Shaping a nanobody against a PqqA binding protein

The site on this PqqA binding protein from Pseudomonadota poses a mixed chemical problem. Its helices present hydrophobic side chains close to charged ones, while a neighboring strand and loop offer hydrogen-bonding groups. A binder must cover the oily surface and still provide partners for the polar groups it takes out of water. All structures and changes in binding described here are computed, not measured.

Target sequence: MGPDVIPTFASTHRLQWEEAQDCHVILYPEGMVKLNPTSAEILQQCDGEKDVKTIIEDLQKKYSGADLEEDILKFLEVAHGNGWIRTK

Starting nanobody: EVQLLESGGGEVQPGGSLRLSCAASGFDFRIAVMSWYRQAPGKQREWVSTIYMLSITEYAESVKGRFTISRDNAKNTLYLQMSSLRAEDTAVYYCARGDLFISAPDQREDDLVWGQGTLVTVKP

This is the structural model for those sequences.
Amino acid sequence: MGPDVIPTFASTHRLQWEEAQDCHVILYPEGMVKLNPTSAEILQQCDGEKDVKTIIEDLQKKYSGADLEEDILKFLEVAHGNGWIRTK
Amino acid sequence: EVQLLESGGGEVQPGGSLRLSCAASGFDFRIAVMSWYRQAPGKQREWVSTIYMLSITEYAESVKGRFTISRDNAKNTLYLQMSSLRAEDTAVYYCARGDLFISAPDQREDDLVWGQGTLVTVKP
């Protein structure tokens, strides 16, 4: 996945805050997934406006960890392979 | 294939400390959701702690403040530092790999990949 690619959710998937469960969820035709804190953090960046480079920079600024670039790319590739996100 | 191998269990006095290790192979450890579970004799397996990407961690209330989960991505190794150990911490401790996206308490046991376990005994 290139640095200028812009990820967004597939048309069949929605990221939503669930007030009753105090967490983010992914809604899709067959059900719902309660997201863990890290997945919610990264997937909230997939807004169809930020490119991958910007997503990585924003997350690295928020989390002072070394070498998040490779980890975030791998995460996004898994989400893309699962059909949760798409790229343009 | 995916392999998880726990070590570091043993006998310890109340108030003592142990560090458990879990050597991992066969998957991308750096992004994995890794957990510790434990099973005391005659009880159901219970969740202990989880570490996510970005070094975000969660703990069961019964171990909060006493146990610390960590990992060394260069060594593909998960750790559990246990301190202030009590008799009720006696159990077989299991390393587990979970789904990348799902909250650890919400994951089905059948969907986890399990190690063989390491026994921790806290003597009275």

Residues are numbered sequentially along each chain, not by an antibody scheme. At the start, the binder's CDR1 loop meets target D71 and K74, CDR2 lies around target T38, and CDR3 reaches from target K34 and N36 to F75 and W84. Each round begins from the best design so far.

Round 1. The changes are D28T, M53F, L54G and I102Q. In CDR1, D28 forms a salt bridge with target K74. In CDR2, M53 rests against target T38, I42, D71 and F75, and L54 against T38, Y63 and L68. In CDR3, the I102 backbone hydrogen-bonds to target N36. Carrying these changes, the binder is expected to attach less firmly, so they are dropped. Q102 adds contact with target V33, but the salt bridge is gone, F53 retains only target T38, and G54 has no lasting partner. Lost hydrophobic packing plausibly contributes, although no change is isolated.

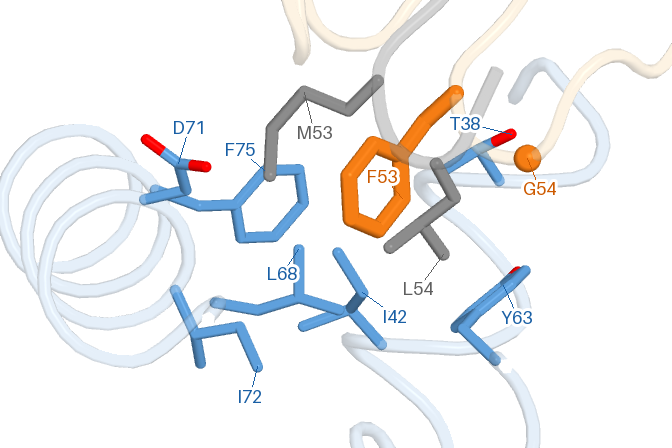
Binder changes M53F and L54G, with old side chains in gray, new in orange, and target residues including T38, I42, Y63, L68 and F75 in blue. Only one of the repeated predictions is pictured each time, with dashes for its possible hydrogen bonds; the text counts only contacts that most of the models share.

Round 2. I102Q is paired with D106P in CDR3, where I102 bonds through its backbone to target N36 and D106 forms a salt bridge with target K34. Compared with the starting design, the pair is predicted to reduce affinity and is set aside. Q102 keeps the backbone bond, but P106 leaves the target, and binder S103 loses its backbone bond to target K34. Proline removes the charge and restricts the loop, and either could be costly.

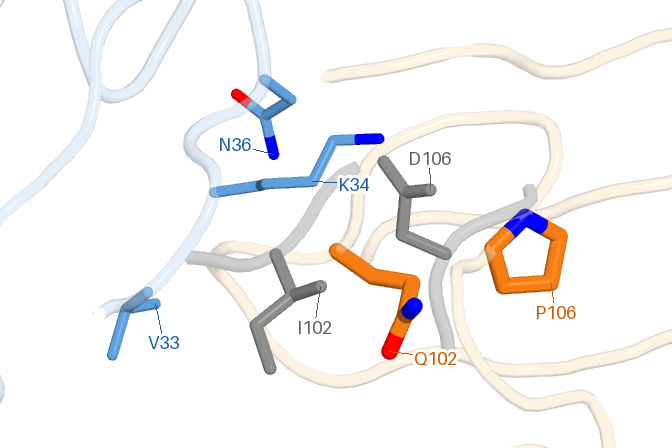
Binder changes I102Q and D106P beside target V33, K34 and N36.

Round 3. D99F replaces a CDR3 aspartate that only grazes target N36. With it introduced, the computed affinity falls, and the starting design stands. F99 finds no stable partner, and the backbone bond between binder S103 and target K34 disappears. The bulky ring may disturb the loop while offering the target nothing.

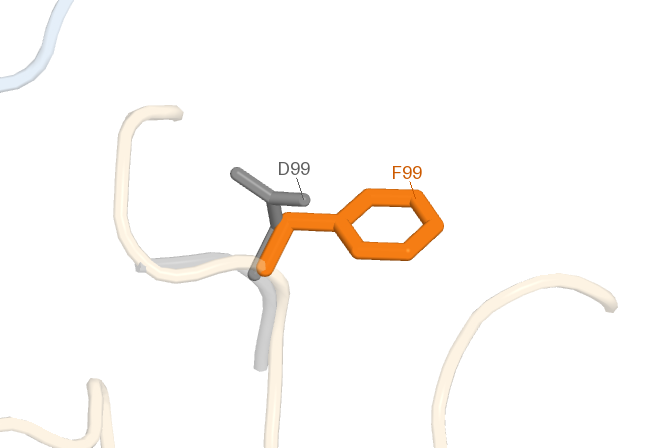
Binder change D99F, with no target residue near enough to draw.

Round 4. D28T and S103D alter the residues that form the salt bridge to target K74 and the backbone bond to target K34, respectively. The modeled complex suggests that they loosen binding, and neither is kept. T28 still touches target K74, D103 lies against target N36 without the K34 bond, and binder R30 gains contact with target E70. The missing charge pair is a possible cause, but either change could be responsible.

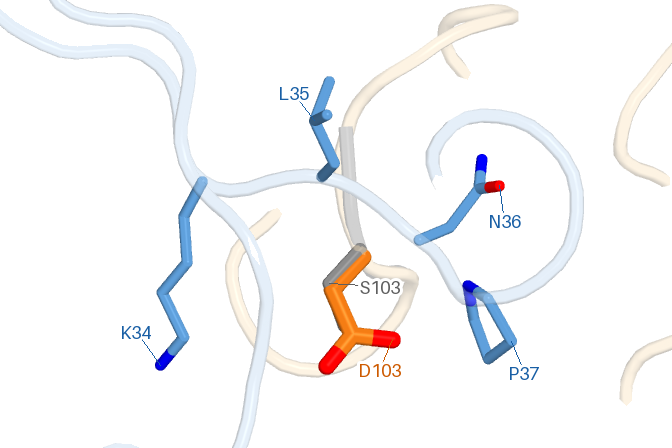
Binder change S103D beside target K34, L35, N36 and P37.

Round 5. D99N puts an amide in place of the acid that brushes target N36. In predicted binding, it leaves the binder on par with the starting design, which is retained. N99 makes the same faint contact, so the charge here seems to matter little when size and polarity are preserved.

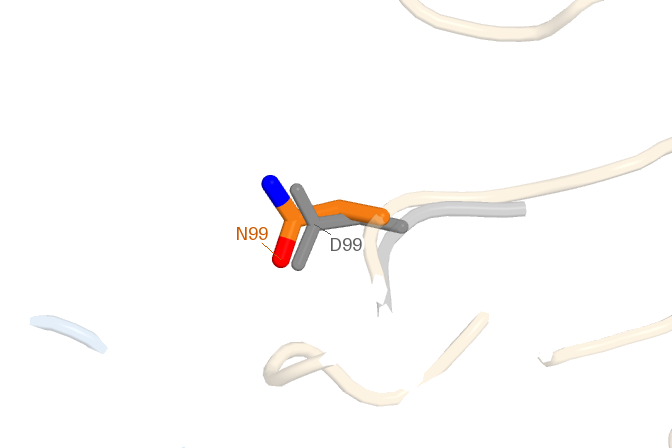
Binder change D99N, with no target residue within drawing range.

Round 6. D28W and L54F put aromatic rings in place of the aspartate paired with target K74 and the leucine resting on target T38, Y63 and L68. Carrying both, the binder is expected to attach more firmly, and it becomes the best design so far. W28 lies against target E70 and K74 and hydrogen-bonds to D71. F54 keeps the leucine's partners and adds target I42. Binder Y52 and I56 now touch target T38, while binder M53 loses its bond to T38 and its contact with target F75. The larger rings probably bury enough surface to outweigh the lost salt bridge, though their separate shares are unknown.

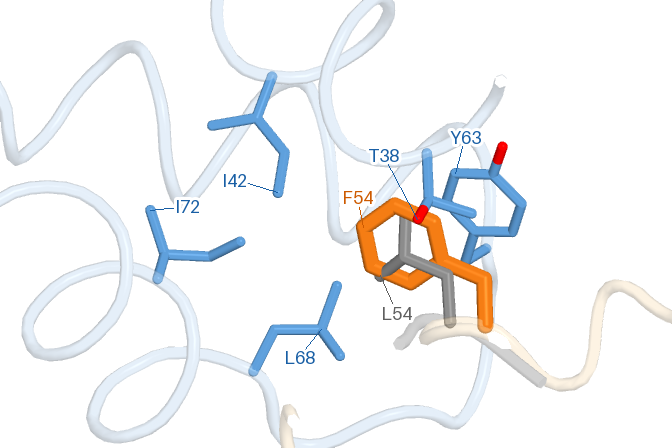
Binder change L54F among target T38, I42, Y63, L68 and I72.

Round 7. S103N lengthens a CDR3 residue that touches target N36 and pairs backbone to backbone with target K34. Compared with the best design so far, it is predicted to preserve affinity, and it is not adopted. N103 still touches target N36 but lacks the K34 bond, which suggests that losing this bond need not be costly in itself.

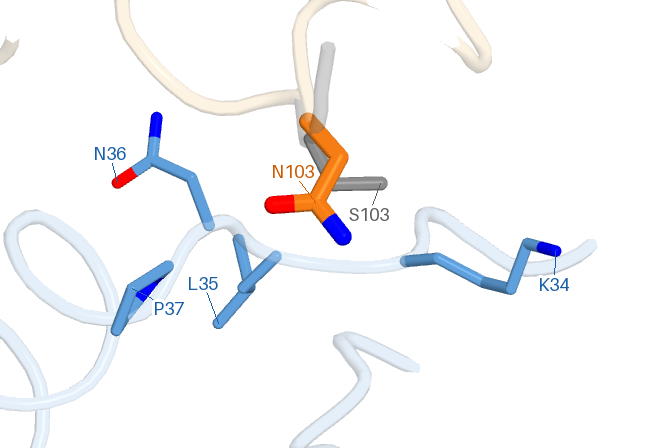
Binder change S103N alongside target K34 through P37.

Round 8. P105K replaces a CDR3 proline that has no lasting contact with the target. With lysine introduced, the computed affinity rises, and the change is carried forward. K105 has no stable partner either, and binder M53 loses contact with target T38. The contacts do not explain the gain.

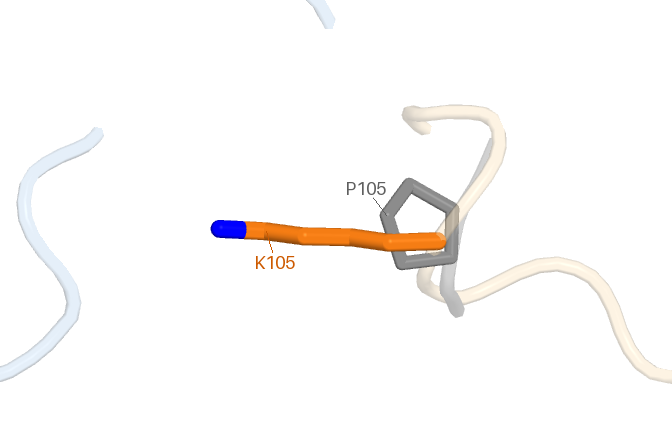
Binder change P105K, with no target residue close enough to show.

Round 9. The changes are R30Y and F101Y. In CDR1, R30 forms salt bridges with target E70 and D71 and bonds to the D67 backbone. In CDR3, F101 sits among target S39, F75, V78, A79 and W84, its backbone bonded to N36. The modeled complex suggests that the pair loosens binding greatly, and it is discarded. Y30 hydrogen-bonds to target E70 and touches D71 and K74, but the salt bridges vanish, and binder W28 loses its hold on target E70 and D71. Y101 gains hydrogen bonds to target N82 and the A79 backbone while giving up packing against S39, V78 and A79. Lost charge pairing, a hydroxyl crowding a largely nonpolar pocket, or both could account for the result.

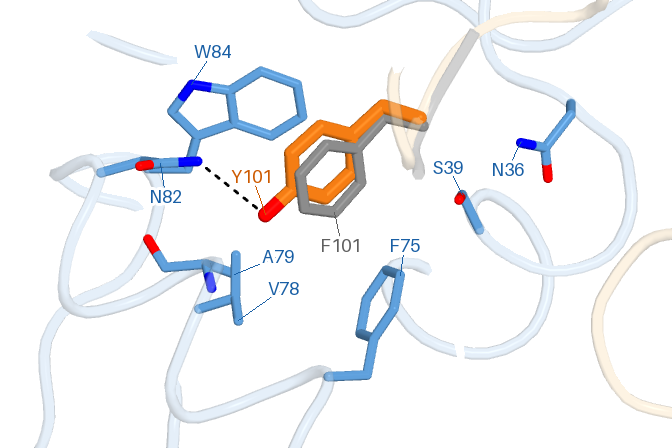
Binder change F101Y among target N36, S39, F75, V78, A79, N82 and W84.

Round 10. L100T shortens a CDR3 side chain that touches target F75 and V78, at a position whose backbone bonds to target N36 and S39. In predicted binding, the variant is on par with the best design so far, which stays in place. T100 loses target V78 but keeps F75 and the backbone bonds, so the full reach of leucine appears dispensable.

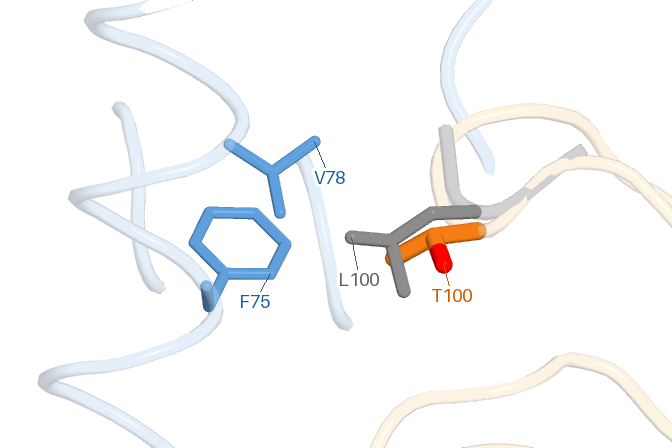
Binder change L100T beside target F75 and V78.

Round 11. I56G in CDR2 joins L100T, I102V and S103N in CDR3. Beforehand, I56 touches target T38, L100 touches target F75 and V78, I102 bonds through its backbone to target N36, and S103 by now only rests against N36. Carrying all four changes, the binder is expected to attach more firmly, and it becomes the best design so far. G56 leaves the target, T100 keeps target F75, and both T100 and V102 keep their backbone bonds. N103 bonds to the backbones of target K34 and L35. Binder M53 regains target T38 and F75, although binder R30 loses target D67 and binder Y52 loses target T38. Since L100T and S103N were each neutral alone, the gain may come from the other changes or from a combined resettling of the loops.

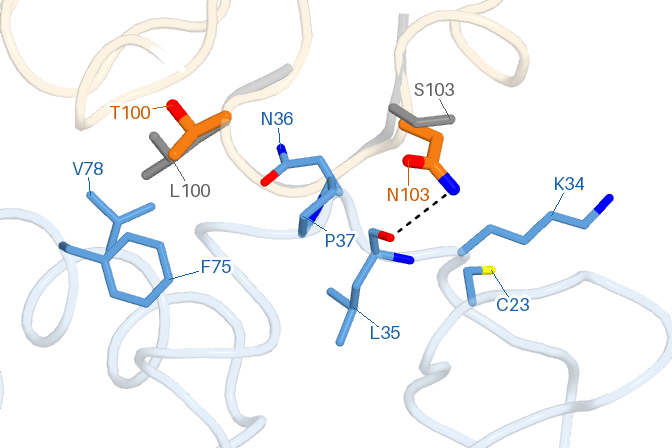
Binder changes L100T and S103N with target residues including K34, L35, N36, F75 and V78.

Round 12. W28K replaces the CDR1 tryptophan that lies against target E70 and K74 and bonds to D71. Compared with the best design so far, it is predicted to reduce affinity, so tryptophan stays. K28 loses those contacts and merely skims target E77 and V78. Despite the nearby acids, a flexible positive side chain seems a poor substitute for the broad ring, perhaps partly because target K74 repels it.

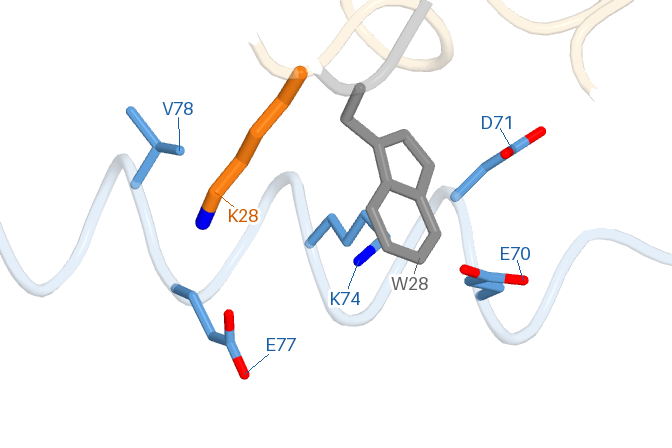
Binder change W28K near target E70, D71, K74, E77 and V78.

Round 13. R108S removes a CDR3 arginine with no persistent target contact. With serine introduced, the computed affinity holds steady, and the change is not taken up. S108 has no regular partner either, consistent with a position outside the interface.

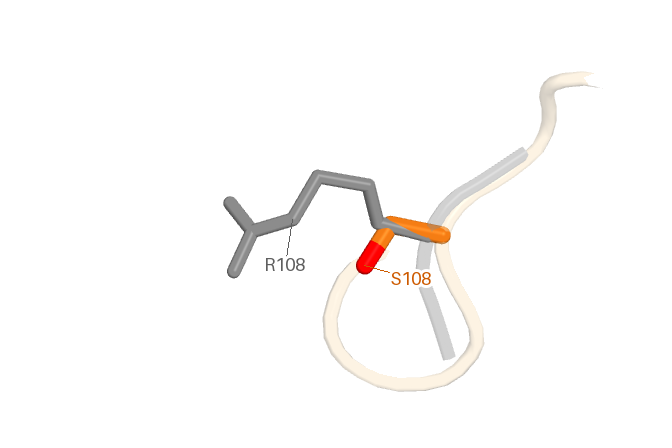
Binder change R108S, with no target residue near enough to appear.

Round 14. W28T and N103D replace the tryptophan beside target E70, D71 and K74 and the asparagine bonded to target K34 and L35. The modeled complex suggests that they loosen binding, and both are dropped. T28 touches only target K74, and D103 keeps the bond to target K34 but loses that to L35. Binder R30 and I31 gain some packing, while binder Y52 and F101 lose some. Threonine covers less surface and a carboxylate cannot donate a hydrogen bond as an amide does, so both changes may contribute.

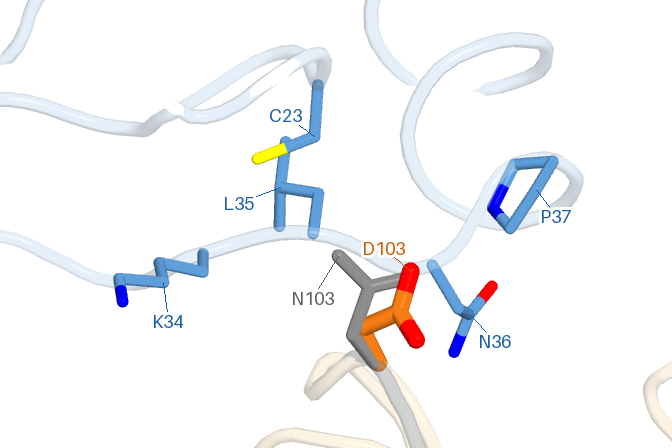
Binder change N103D beside target C23 and K34 through P37.

Round 15. T100S and V102I alter two CDR3 residues whose backbones bond to target N36, with T100 also bonding to target S39 and touching F75. In predicted binding, they make the binder inferior to the best design so far and are not kept. The backbone bonds survive, but S100 no longer reaches target F75. Loss of threonine's methyl group is the likelier cause, although V102I is not tested alone.

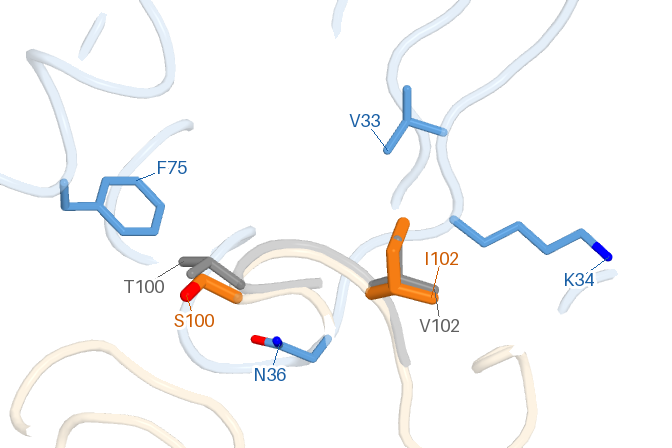
Binder changes T100S and V102I with target V33, K34, N36 and F75.

Round 16. W28T, F54G, V102Q and N103A span all three loops. W28 meets target E70, D71 and K74, F54 covers target T38, I42, Y63 and L68, and V102 and N103 bond along target K34 to N36. Carrying these changes, the binder is expected to attach far less firmly, and they are discarded. No reliable binding arrangement emerges, so new contacts cannot be assigned. Removing two aromatic rings and the asparagine amide together probably leaves too little support.

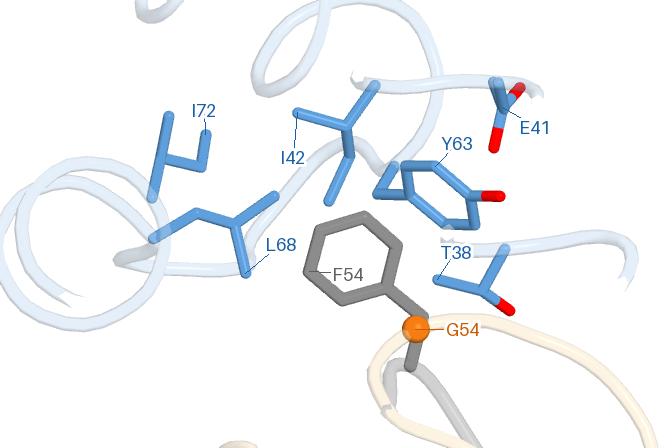
Binder change F54G, with the variant laid onto the earlier design's pose, near target T38, I42, Y63 and L68.

The best design overall comes from round 11 and carries D28W, L54F, I56G, L100T, I102V, S103N and P105K. It is predicted to bind far better than the start, with a confidently modeled interface.

Final nanobody: EVQLLESGGGEVQPGGSLRLSCAASGFWFRIAVMSWYRQAPGKQREWVSTIYMFSGTEYAESVKGRFTISRDNAKNTLYLQMSSLRAEDTAVYYCARGDTFVNAKDQREDDLVWGQGTLVTVKP

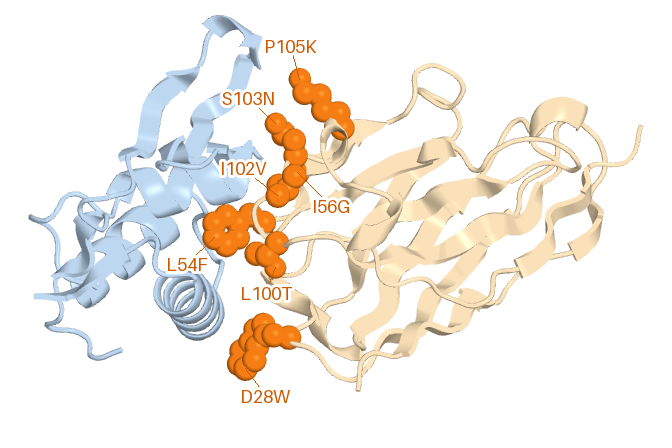
The whole final complex, with the target in pale blue, the binder in pale orange and side chains that differ from the start as orange spheres.

The predictions favor a binder that covers the target's helices with large side chains and follows target K34 to N36 with hydrogen bonds. In CDR1, this means tryptophan at 28 and arginine at 30, facing target E70, D71 and K74. In CDR2, it means flexible methionine at 53 and phenylalanine at 54 over the hydrophobic surface around target I42. In CDR3, it means phenylalanine at 101 near target F75 and W84, threonine or leucine at 100 to reach F75, an amide at 103 for the target L35 backbone, and aspartate at 106 for target K34. Lysine at binder position 105 is favored for no evident reason, while 108 tolerates serine.

The predictions disfavor lysine at binder position 28 and phenylalanine at 99. On the weaker evidence of combined changes, they also argue against threonine at 28, glycine at 54, serine at 100, tyrosine at 101, aspartate at 103, and giving up the salt bridges of binder R30 and D106.